User: How does an antibody grip a surface crowded with arginines, whose long, flexible side chains pair a greasy stem with a positive tip? The target is a YlxR domain-containing protein from Actinomycetes.

Target sequence: MESTARPTTSSSGTSRRTPVRTCVGCRRRDEQSALLRVVAVRGPADTDRWTVVPDERRRAHGRGAWVHPDPECVRIAIARRAFGRALRLTQAGPVDTTAVQERFEQQT

Starting antibody Fv: VH: EVQLVESGGGLVQPGGSLRLSCAASGFTISDYEMHWVRQAPGKGLEWVGWIGIKPGFTNYADSVKGRFTISADTSKNTAYLQMNSLRAEDTAVYYCARVPEVNKYSGEQLDYFQYWGQGTLVTVSS VL: DIQMTQSPSSLSASVGDRVTITCRASQDIDDYLAWYQQKPGKAPKLLIYSASSLQSGVPSRFSGSGSGTDFTLTISSLQPEDFATYYCQQEESVPFTFGQGTKVEIK

Predicted complex (target, then binder):
């Protein structure tokens, strides 16, 4: 929304439903297509631990959280522990964000 | 007891600079995200920006981005707002504010302002 | 940006009245909403967080409700110290925006 102007070549009859989500890192809203969806899965045989994984193809069922596919936004989301709140993870125990963090560590 | 005390406000000409301080007591500021919120005379509240001190990140409202910088000195338990290229519309009372403690289970940070300082007035006028 | 619209902008009421202030968000903010009270010359004071949770030390005559886009602050029996300006604030996304304020005046 900010400085990324929407292309003016969009057809007039198709603009009614562009989902907008908040990046849990920078907390700015953006079109869903610009964001990586992540979901929570439970650890093996233990309900006290959640693992947050990328959902690149947006096929996973359940509640998702959204983050820019950008190392800084991912770093901020992890530092603020924002995935747990966005995914409504209210159970005790740590939230493992390693899979999301490693997804972006190879960008240098 | 949690206390926040802003200082450094005053009269400044357009284009000038000013640094505000937010001295914290009763808690260690590096454990919290610190925010700045301003209120123009007779107007409502406007969020200015924040700093996450330990992880080392900042974020700013578009109206001040590129002109204002938030920083902290943990040895003095003090946050700062450096304001450059000041404009008349920056005239306001400036508050620093602290968010609640993080959730013990998830470590989740919430973004409502539990404690506020008394504010310091910045007037930008020729 | 998420715009927060309060209604009414001002009202006049008597001690003992039930006062209702509404806040509408331009986008869904779940329950990420706080209410503040501000008296002239003073900093804002937190009343309600997470839409309906009462901050410690705030009188029980204050209550909040709502989720999504429509929220309400209620003062069940207005007291002399409640004449102030009230603000809602969304905490869902930056910039964290406030409503324009509702001034509650003595009638």
């Amino acid at each position: 929304m900010e400085s990324t102007a929407r292309p003016t070549t969009s057809s007039s009859g198709t603009s009614r439903r562009t989902p907008v989500r908040t990046c849990v890192g920078c907390r700015r809203r953006d079109e869903q297509s610009a964001l990586l969806r992540v979901v929570a899965v439970r650890g093996p045989a233990d309900t006290d631990r959640w693992t947050v994984v990328p959902d690149e193809r947006r096929r996973a069922h359940g509640r998702g959280a959204w983050v820019h596919p950008d190392p800084e936004c991912v770093r901020i989301a992890i530092a603020r522990r924002a995935f747990g709140r966005a995914l409504r993870l209210t159970q005790a125990g740590p939230v493992d964000t390693t899979a999301v963090q490693e997804r972006f560590e190879q960008q240098t | 007891e949690v206390q926040l005390v802003e200082s450094g406000g005053g009269l400044v000409q357009p284009g000038g600079s000013l640094r505000l301080s937010c001295a914290a007591s009763g808690f260690t500021i590096s454990d919290y995200e610190m925010h700045w919120v301003r209120q123009a005379p007779g107007k409502g509240l406007e969020w200015v920006g924040w700093i996450g001190i330990k992880p080392g990140f900042t974020n700013y409202a578009d109206s001040v981005k590129g002109r204002f910088t938030i920083s902290a000195d943990t040895s003095k338990n003090t946050a700062y707002l450096q304001m450059n290229s000041l404009r008349a519309e920056d005239t306001a009372v400036y508050y620093c504010a602290r968010v609640p403690e993080v959730n013990k289970y998830s470590g989740e940070q919430l973004d409502y302002f539990q404690y506020w300082g008394q504010g310091t007035l910045v007037t930008v006028s020729s | 940006d998420i715009q927060m619209t309060q209604s009414p902008s001002s009202l006049s009421a008597s001690v003992g009245d039930r006062v209702t202030i509404t806040c509408r968000a331009s986008q869904d903010i779940d329950d990420y909403l706080a209410w503040y009270q501000q008296k002239p010359g003073k900093a804002p004071k937190l009343l309600i967080y997470s839409a309906s949770s009462l901050q410690s030390g705030v009188p029980s005559r204050f209550s909040g409700s709502g989720s999504g886009t429509d929220f309400t602050l209620t003062i069940s029996s207005l007291q002399p110290e409640d004449f102030a300006t009230y603000y809602c604030q969304q905490e869902e996304s930056v910039p964290f925006t406030f409503g324009q304020g509702t001034k509650v005046e003595i009638k």

Expert: Acids can pair with the tips, and nonpolar groups can lie along the stems. HC and LC mark the binder's heavy and light chains, each numbered sequentially; residues without a chain label are the target's. Every structure and outcome here comes from a prediction, with nothing measured in an assay.

User: What does HC G52L+Q109N do?

Expert: The modelled interface improves. In CDR-H2, glycine had no steady contact, whereas leucine rests against I76 and R80. In CDR-H3, the shorter asparagine gives up glutamine's contact with R80. The added nonpolar contact is a plausible cause, but the changes come together and the pose shifts. Both enter the parent sequence, the best design so far.

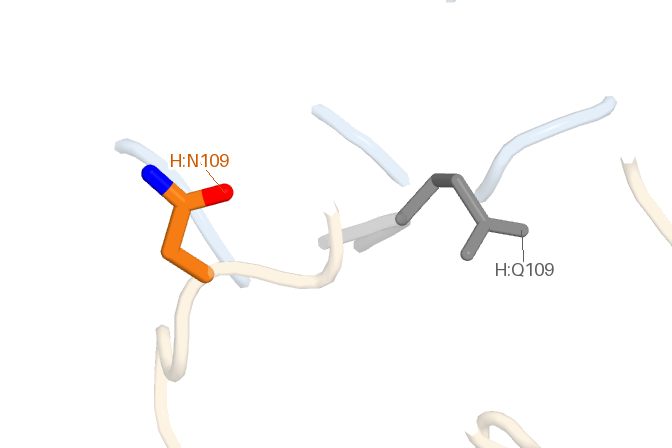
HC Q109N with no target residue near enough to draw; close-ups show old side chains in gray, new in orange and target residues in blue. These views use one predicted model apiece and draw its polar contacts as dashes; the text goes by what most predictions agree on, which may be fewer bonds.

User: And HC S106D + LC E92F?

Expert: Computed binding drops sharply. LC E92, in CDR-L3, hydrogen-bonded to T22 and formed a salt bridge with R29, neither of which a phenylalanine side chain can do. HC S106 had no steady contact. The variant has no reliable pose, so blaming the lost acid is only an inference.

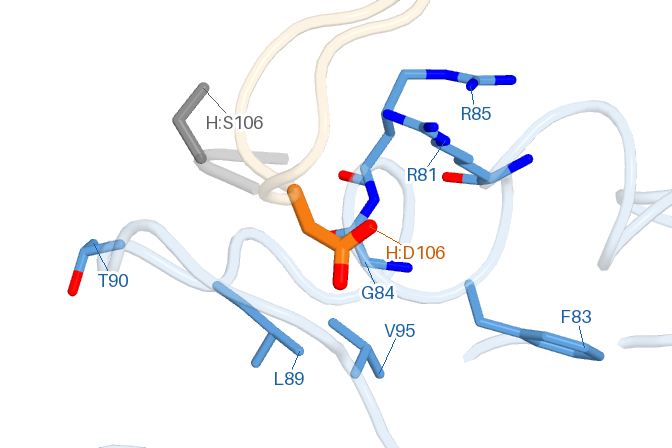
HC S106D laid onto the parent pose, near R81, R85 and L89.

User: What about LC Q27S+V94D?

Expert: It ranks worse. Serine loses the CDR-L1 glutamine's hydrogen bond to R29. Aspartate keeps valine's backbone hydrogen bond with R27 and its contacts with R27 and R28, and adds a salt bridge to R28. That bridge may not repay the losses, which include HC N59's hydrogen bond to R28.

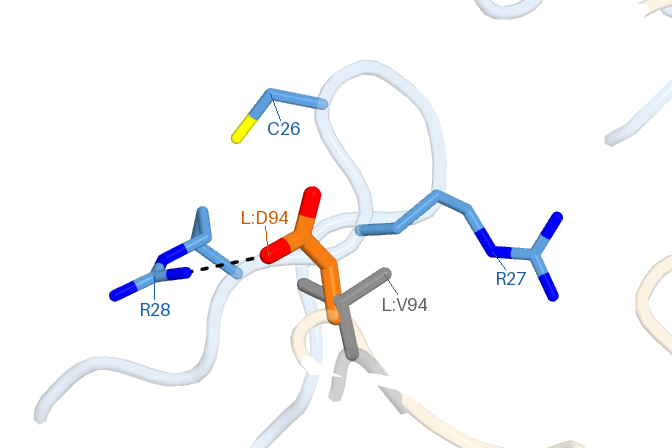
LC V94D beside C26, R27 and R28.

User: How does HC S106G + LC S93D+F96W fare?

Expert: The modelled interface deteriorates badly, and no dependable pose emerges. LC S93 lay against R29, while LC F96 grazed R27. A new charge and a larger ring might disturb CDR-L3, but the CDR-H3 glycine could also matter.

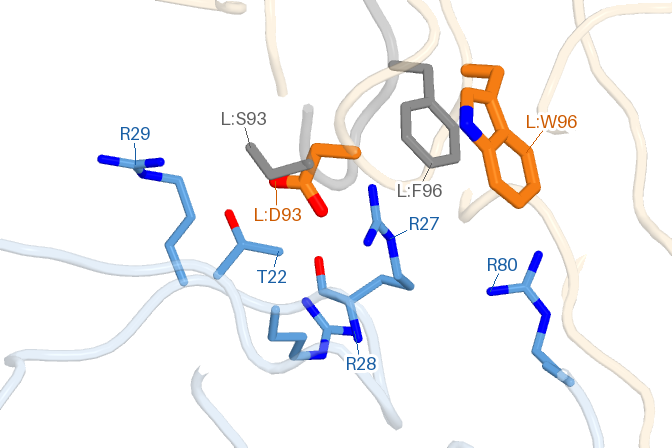
LC S93D+F96W near R27, R28 and R29.

User: What happens with HC E33S+Q114D?

Expert: Predicted affinity is lower. HC E33, in CDR-H1, lay against R80 and paired with its charge; serine is neutral and hardly reaches it. Position 114 of CDR-H3 has no steady contact either way, so the lost salt bridge is the likelier cause.

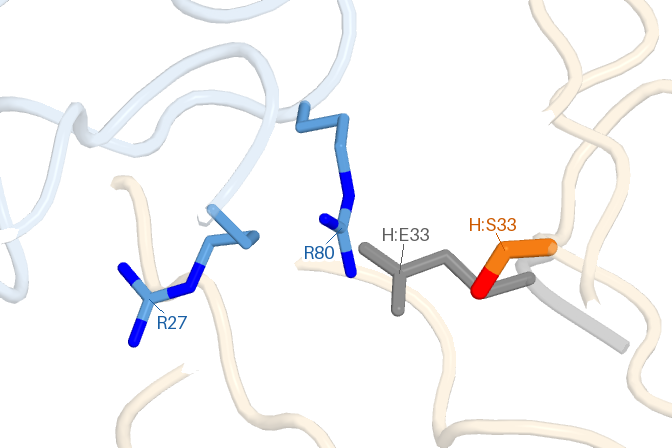
HC E33S with R27 and R80.

User: And HC E33L+Y105H + LC Y32R?

Expert: The ranking is about unchanged, and the parent sequence stays. Leucine also loses the R80 bridge, and histidine sheds most of tyrosine's contact with A92, G93 and V95. The new arginine trades a hydrogen bond to R63 for contact with R85, close to like charges. However, the pose shifts, and LC E91 and LC E92 gain salt bridges to R85 and R27, which may compensate.

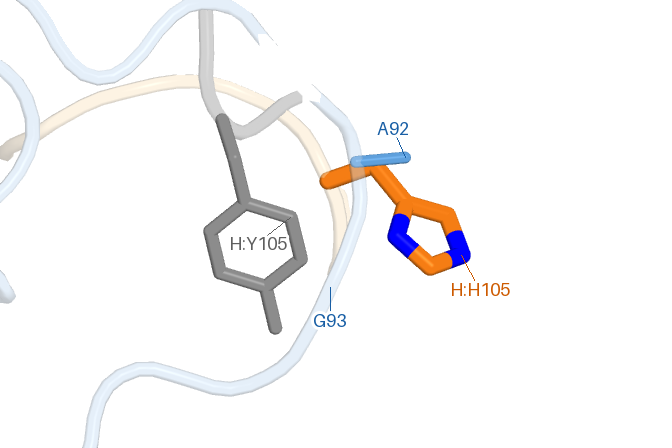
HC Y105H near A92 and G93.

User: What does HC G107Y do?

Expert: Computed binding goes up. This CDR-H3 glycine only brushed R85, R88 and L89. Tyrosine lies against R81, G84, R85, L89 and V95, and hydrogen-bonds to R81 and the G93 backbone. A broad ring with a polar tip seems to suit this mix of nonpolar and polar groups. This single change earns the credit and joins the parent sequence.

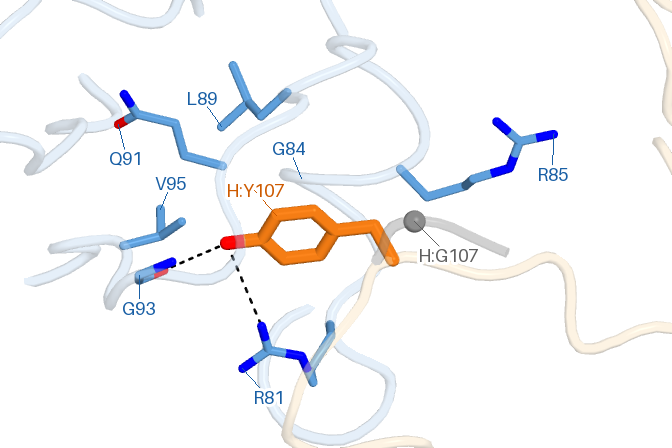
HC G107Y among R81, R85, L89, G93 and V95.

User: How about HC N109G + LC D30T+Y32F?

Expert: It ranks far worse. LC D30, in CDR-L1, formed salt bridges with R63 and R88, whereas threonine scarcely meets R88. Phenylalanine gains contact with R88, and HC position 109 only skims R85 before and after. Lost charge pairing is a reasonable suspect, especially as HC E33 also loses a bridge to R27.

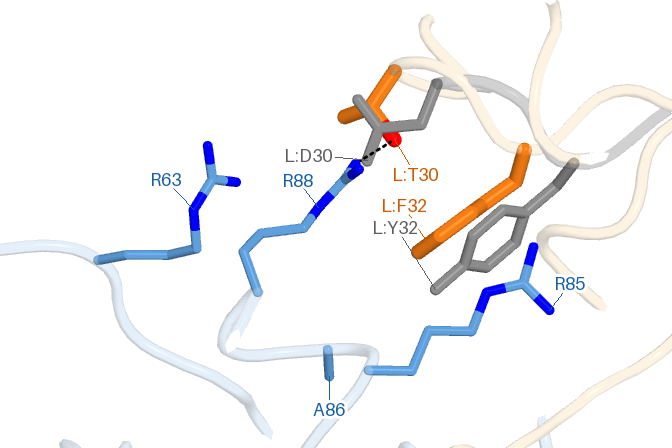
LC D30T+Y32F near R63, R85 and R88.

User: What comes of HC I53P+F57S+Q114D?

Expert: Predicted affinity is higher, and all three changes carry forward. In CDR-H2, phenylalanine touched C26 and I76; serine keeps the I76 contact and hydrogen-bonds to E72. Positions 53 and 114 make no steady contact, though proline may shape its loop. HC L52 regains contact with R80, lost when HC Y107 arrived, and that tyrosine moves toward R88 and T90. No one change can be credited.

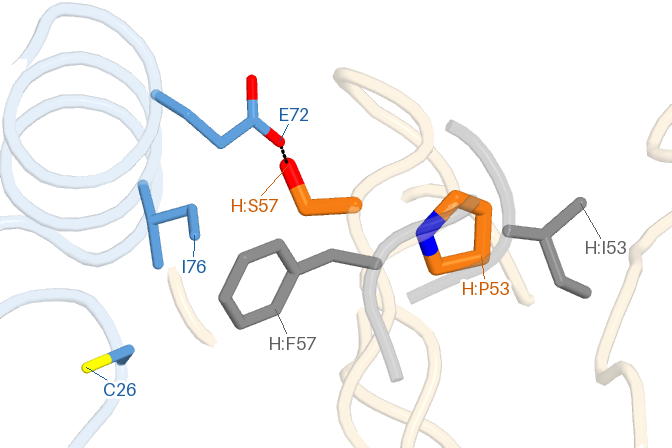
HC F57S+I53P with C26, E72 and I76.

User: And HC L52Q+E108L?

Expert: Computed binding goes down steeply. Glutamine keeps leucine's contact with R80 but loses I76, a natural partner for a nonpolar side chain. In CDR-H3, the backbone hydrogen bond from HC E108 to R85 disappears, along with a negative charge. HC Y107 also leaves R88 and T90. Either change could be responsible.

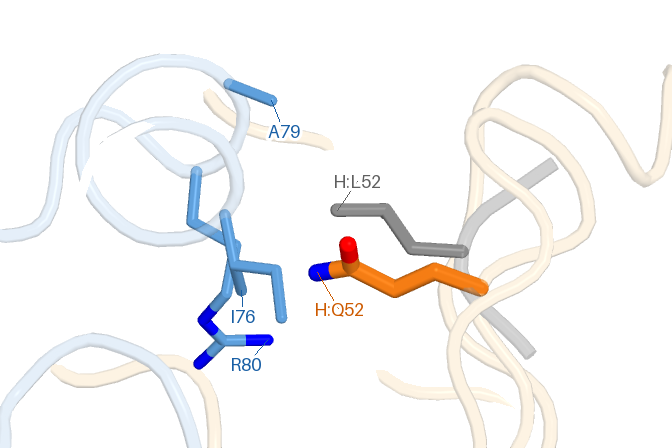
HC L52Q beside I76, A79 and R80.

User: What about LC V94Q?

Expert: It ranks far worse, with no trustworthy pose. Valine sat against R27 and R28 while its backbone hydrogen-bonded to that of R27. Since the earlier aspartate variant also lost ground, a compact nonpolar side chain probably fits best here.

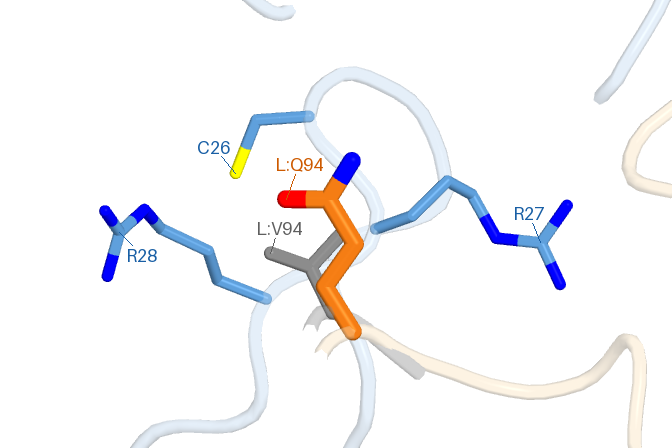
LC V94Q with C26, R27 and R28.

User: How does HC S57G+Y105F+L110I turn out?

Expert: Predicted affinity holds roughly steady, so the parent sequence is kept. Glycine loses the hydrogen bond to E72, and phenylalanine loses tyrosine's hydrogen bond and contact with R81. Isoleucine, in CDR-H3, keeps leucine's contact with R85 and adds R80. Either those hydrogen bonds matter little or new contacts offset them.

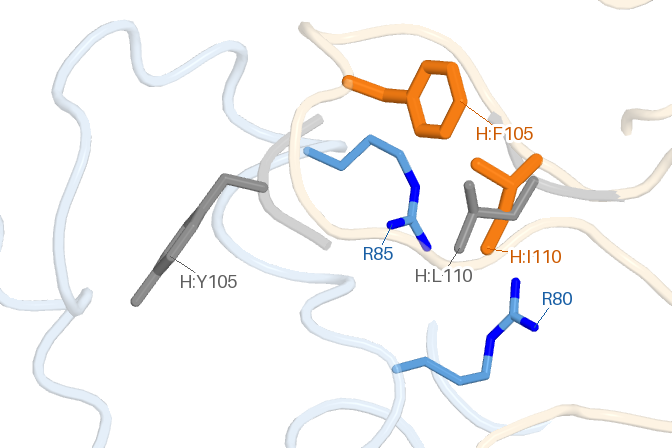
HC Y105F+L110I with R80 and R85.

User: And HC S57F+E108M?

Expert: The modelled interface deteriorates markedly. The restored phenylalanine touches E72, R75 and I76 but loses serine's hydrogen bond, while HC L52 leaves R80 and HC P55 leaves R75, perhaps through crowding. Methionine, like leucine before it, loses the backbone bond to R85. Both results suggest a role for HC E108, though neither isolates it.

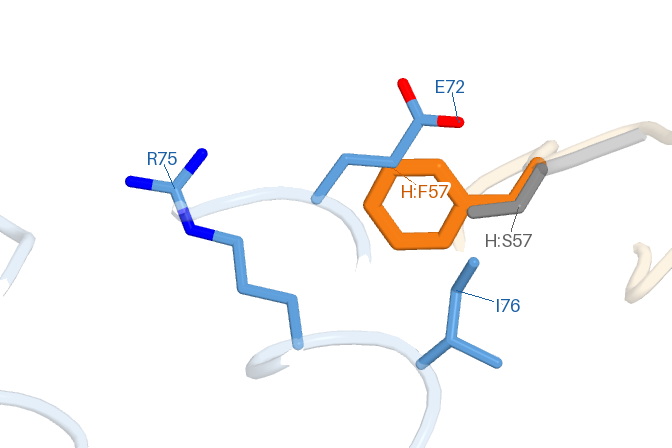
HC S57F against E72, R75 and I76.

User: What does HC N109L+D111N do?

Expert: Computed binding goes down. Leucine gains contact with A86, where asparagine only skimmed R85. HC D111, in CDR-H3, formed salt bridges with R27 and R80, and its neutral replacement offers only hydrogen bonds. The partners are the same, which suggests that the charge itself matters.

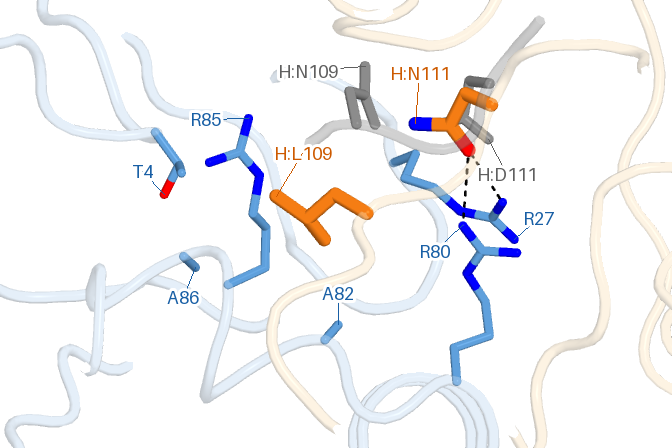
HC D111N+N109L near R27, R80, R85 and A86.

User: Which design comes out best overall?

Expert: The one carrying HC G52L+I53P+F57S+G107Y+Q109N+Q114D, with the light chain unchanged. It ranks far better than the start, and its predicted interface is moderately confident.

Final sequence: VH: EVQLVESGGGLVQPGGSLRLSCAASGFTISDYEMHWVRQAPGKGLEWVGWILPKPGSTNYADSVKGRFTISADTSKNTAYLQMNSLRAEDTAVYYCARVPEVNKYSYENLDYFDYWGQGTLVTVSS VL: DIQMTQSPSSLSASVGDRVTITCRASQDIDDYLAWYQQKPGKAPKLLIYSASSLQSGVPSRFSGSGSGTDFTLTISSLQPEDFATYYCQQEESVPFTFGQGTKVEIK

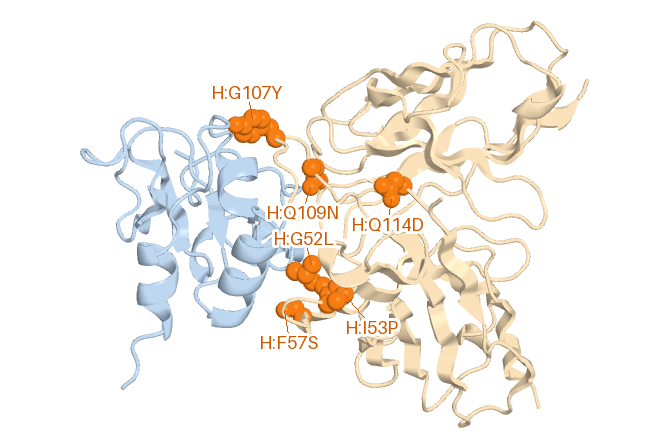
The final complex, with target in pale blue, binder in pale orange and changed side chains as orange spheres.

User: So what does this target want from a binder?

Expert: The predictions favor well-placed acids combined with close packing. HC D111 and HC E33 pair with R27 and R80, although one shifted pose tolerates losing the latter acid. LC E92 hydrogen-bonds to T22, and HC E108 and LC D30 also look worth keeping.

For packing, they favor tyrosine at HC 107 against the R88 to Q91 loop, and valine at LC 94 against R27 and R28; these two have single-change evidence. Grouped changes point to leucine at HC 52, alongside HC W50 on I76, and a small residue at HC 57 near E72.

They disfavor polar replacements at LC 94 and, less certainly, bulk at HC 57, nonpolar residues at HC 108 and neutralizing HC D111. Even among so many arginines, an extra salt bridge does not guarantee better predicted binding.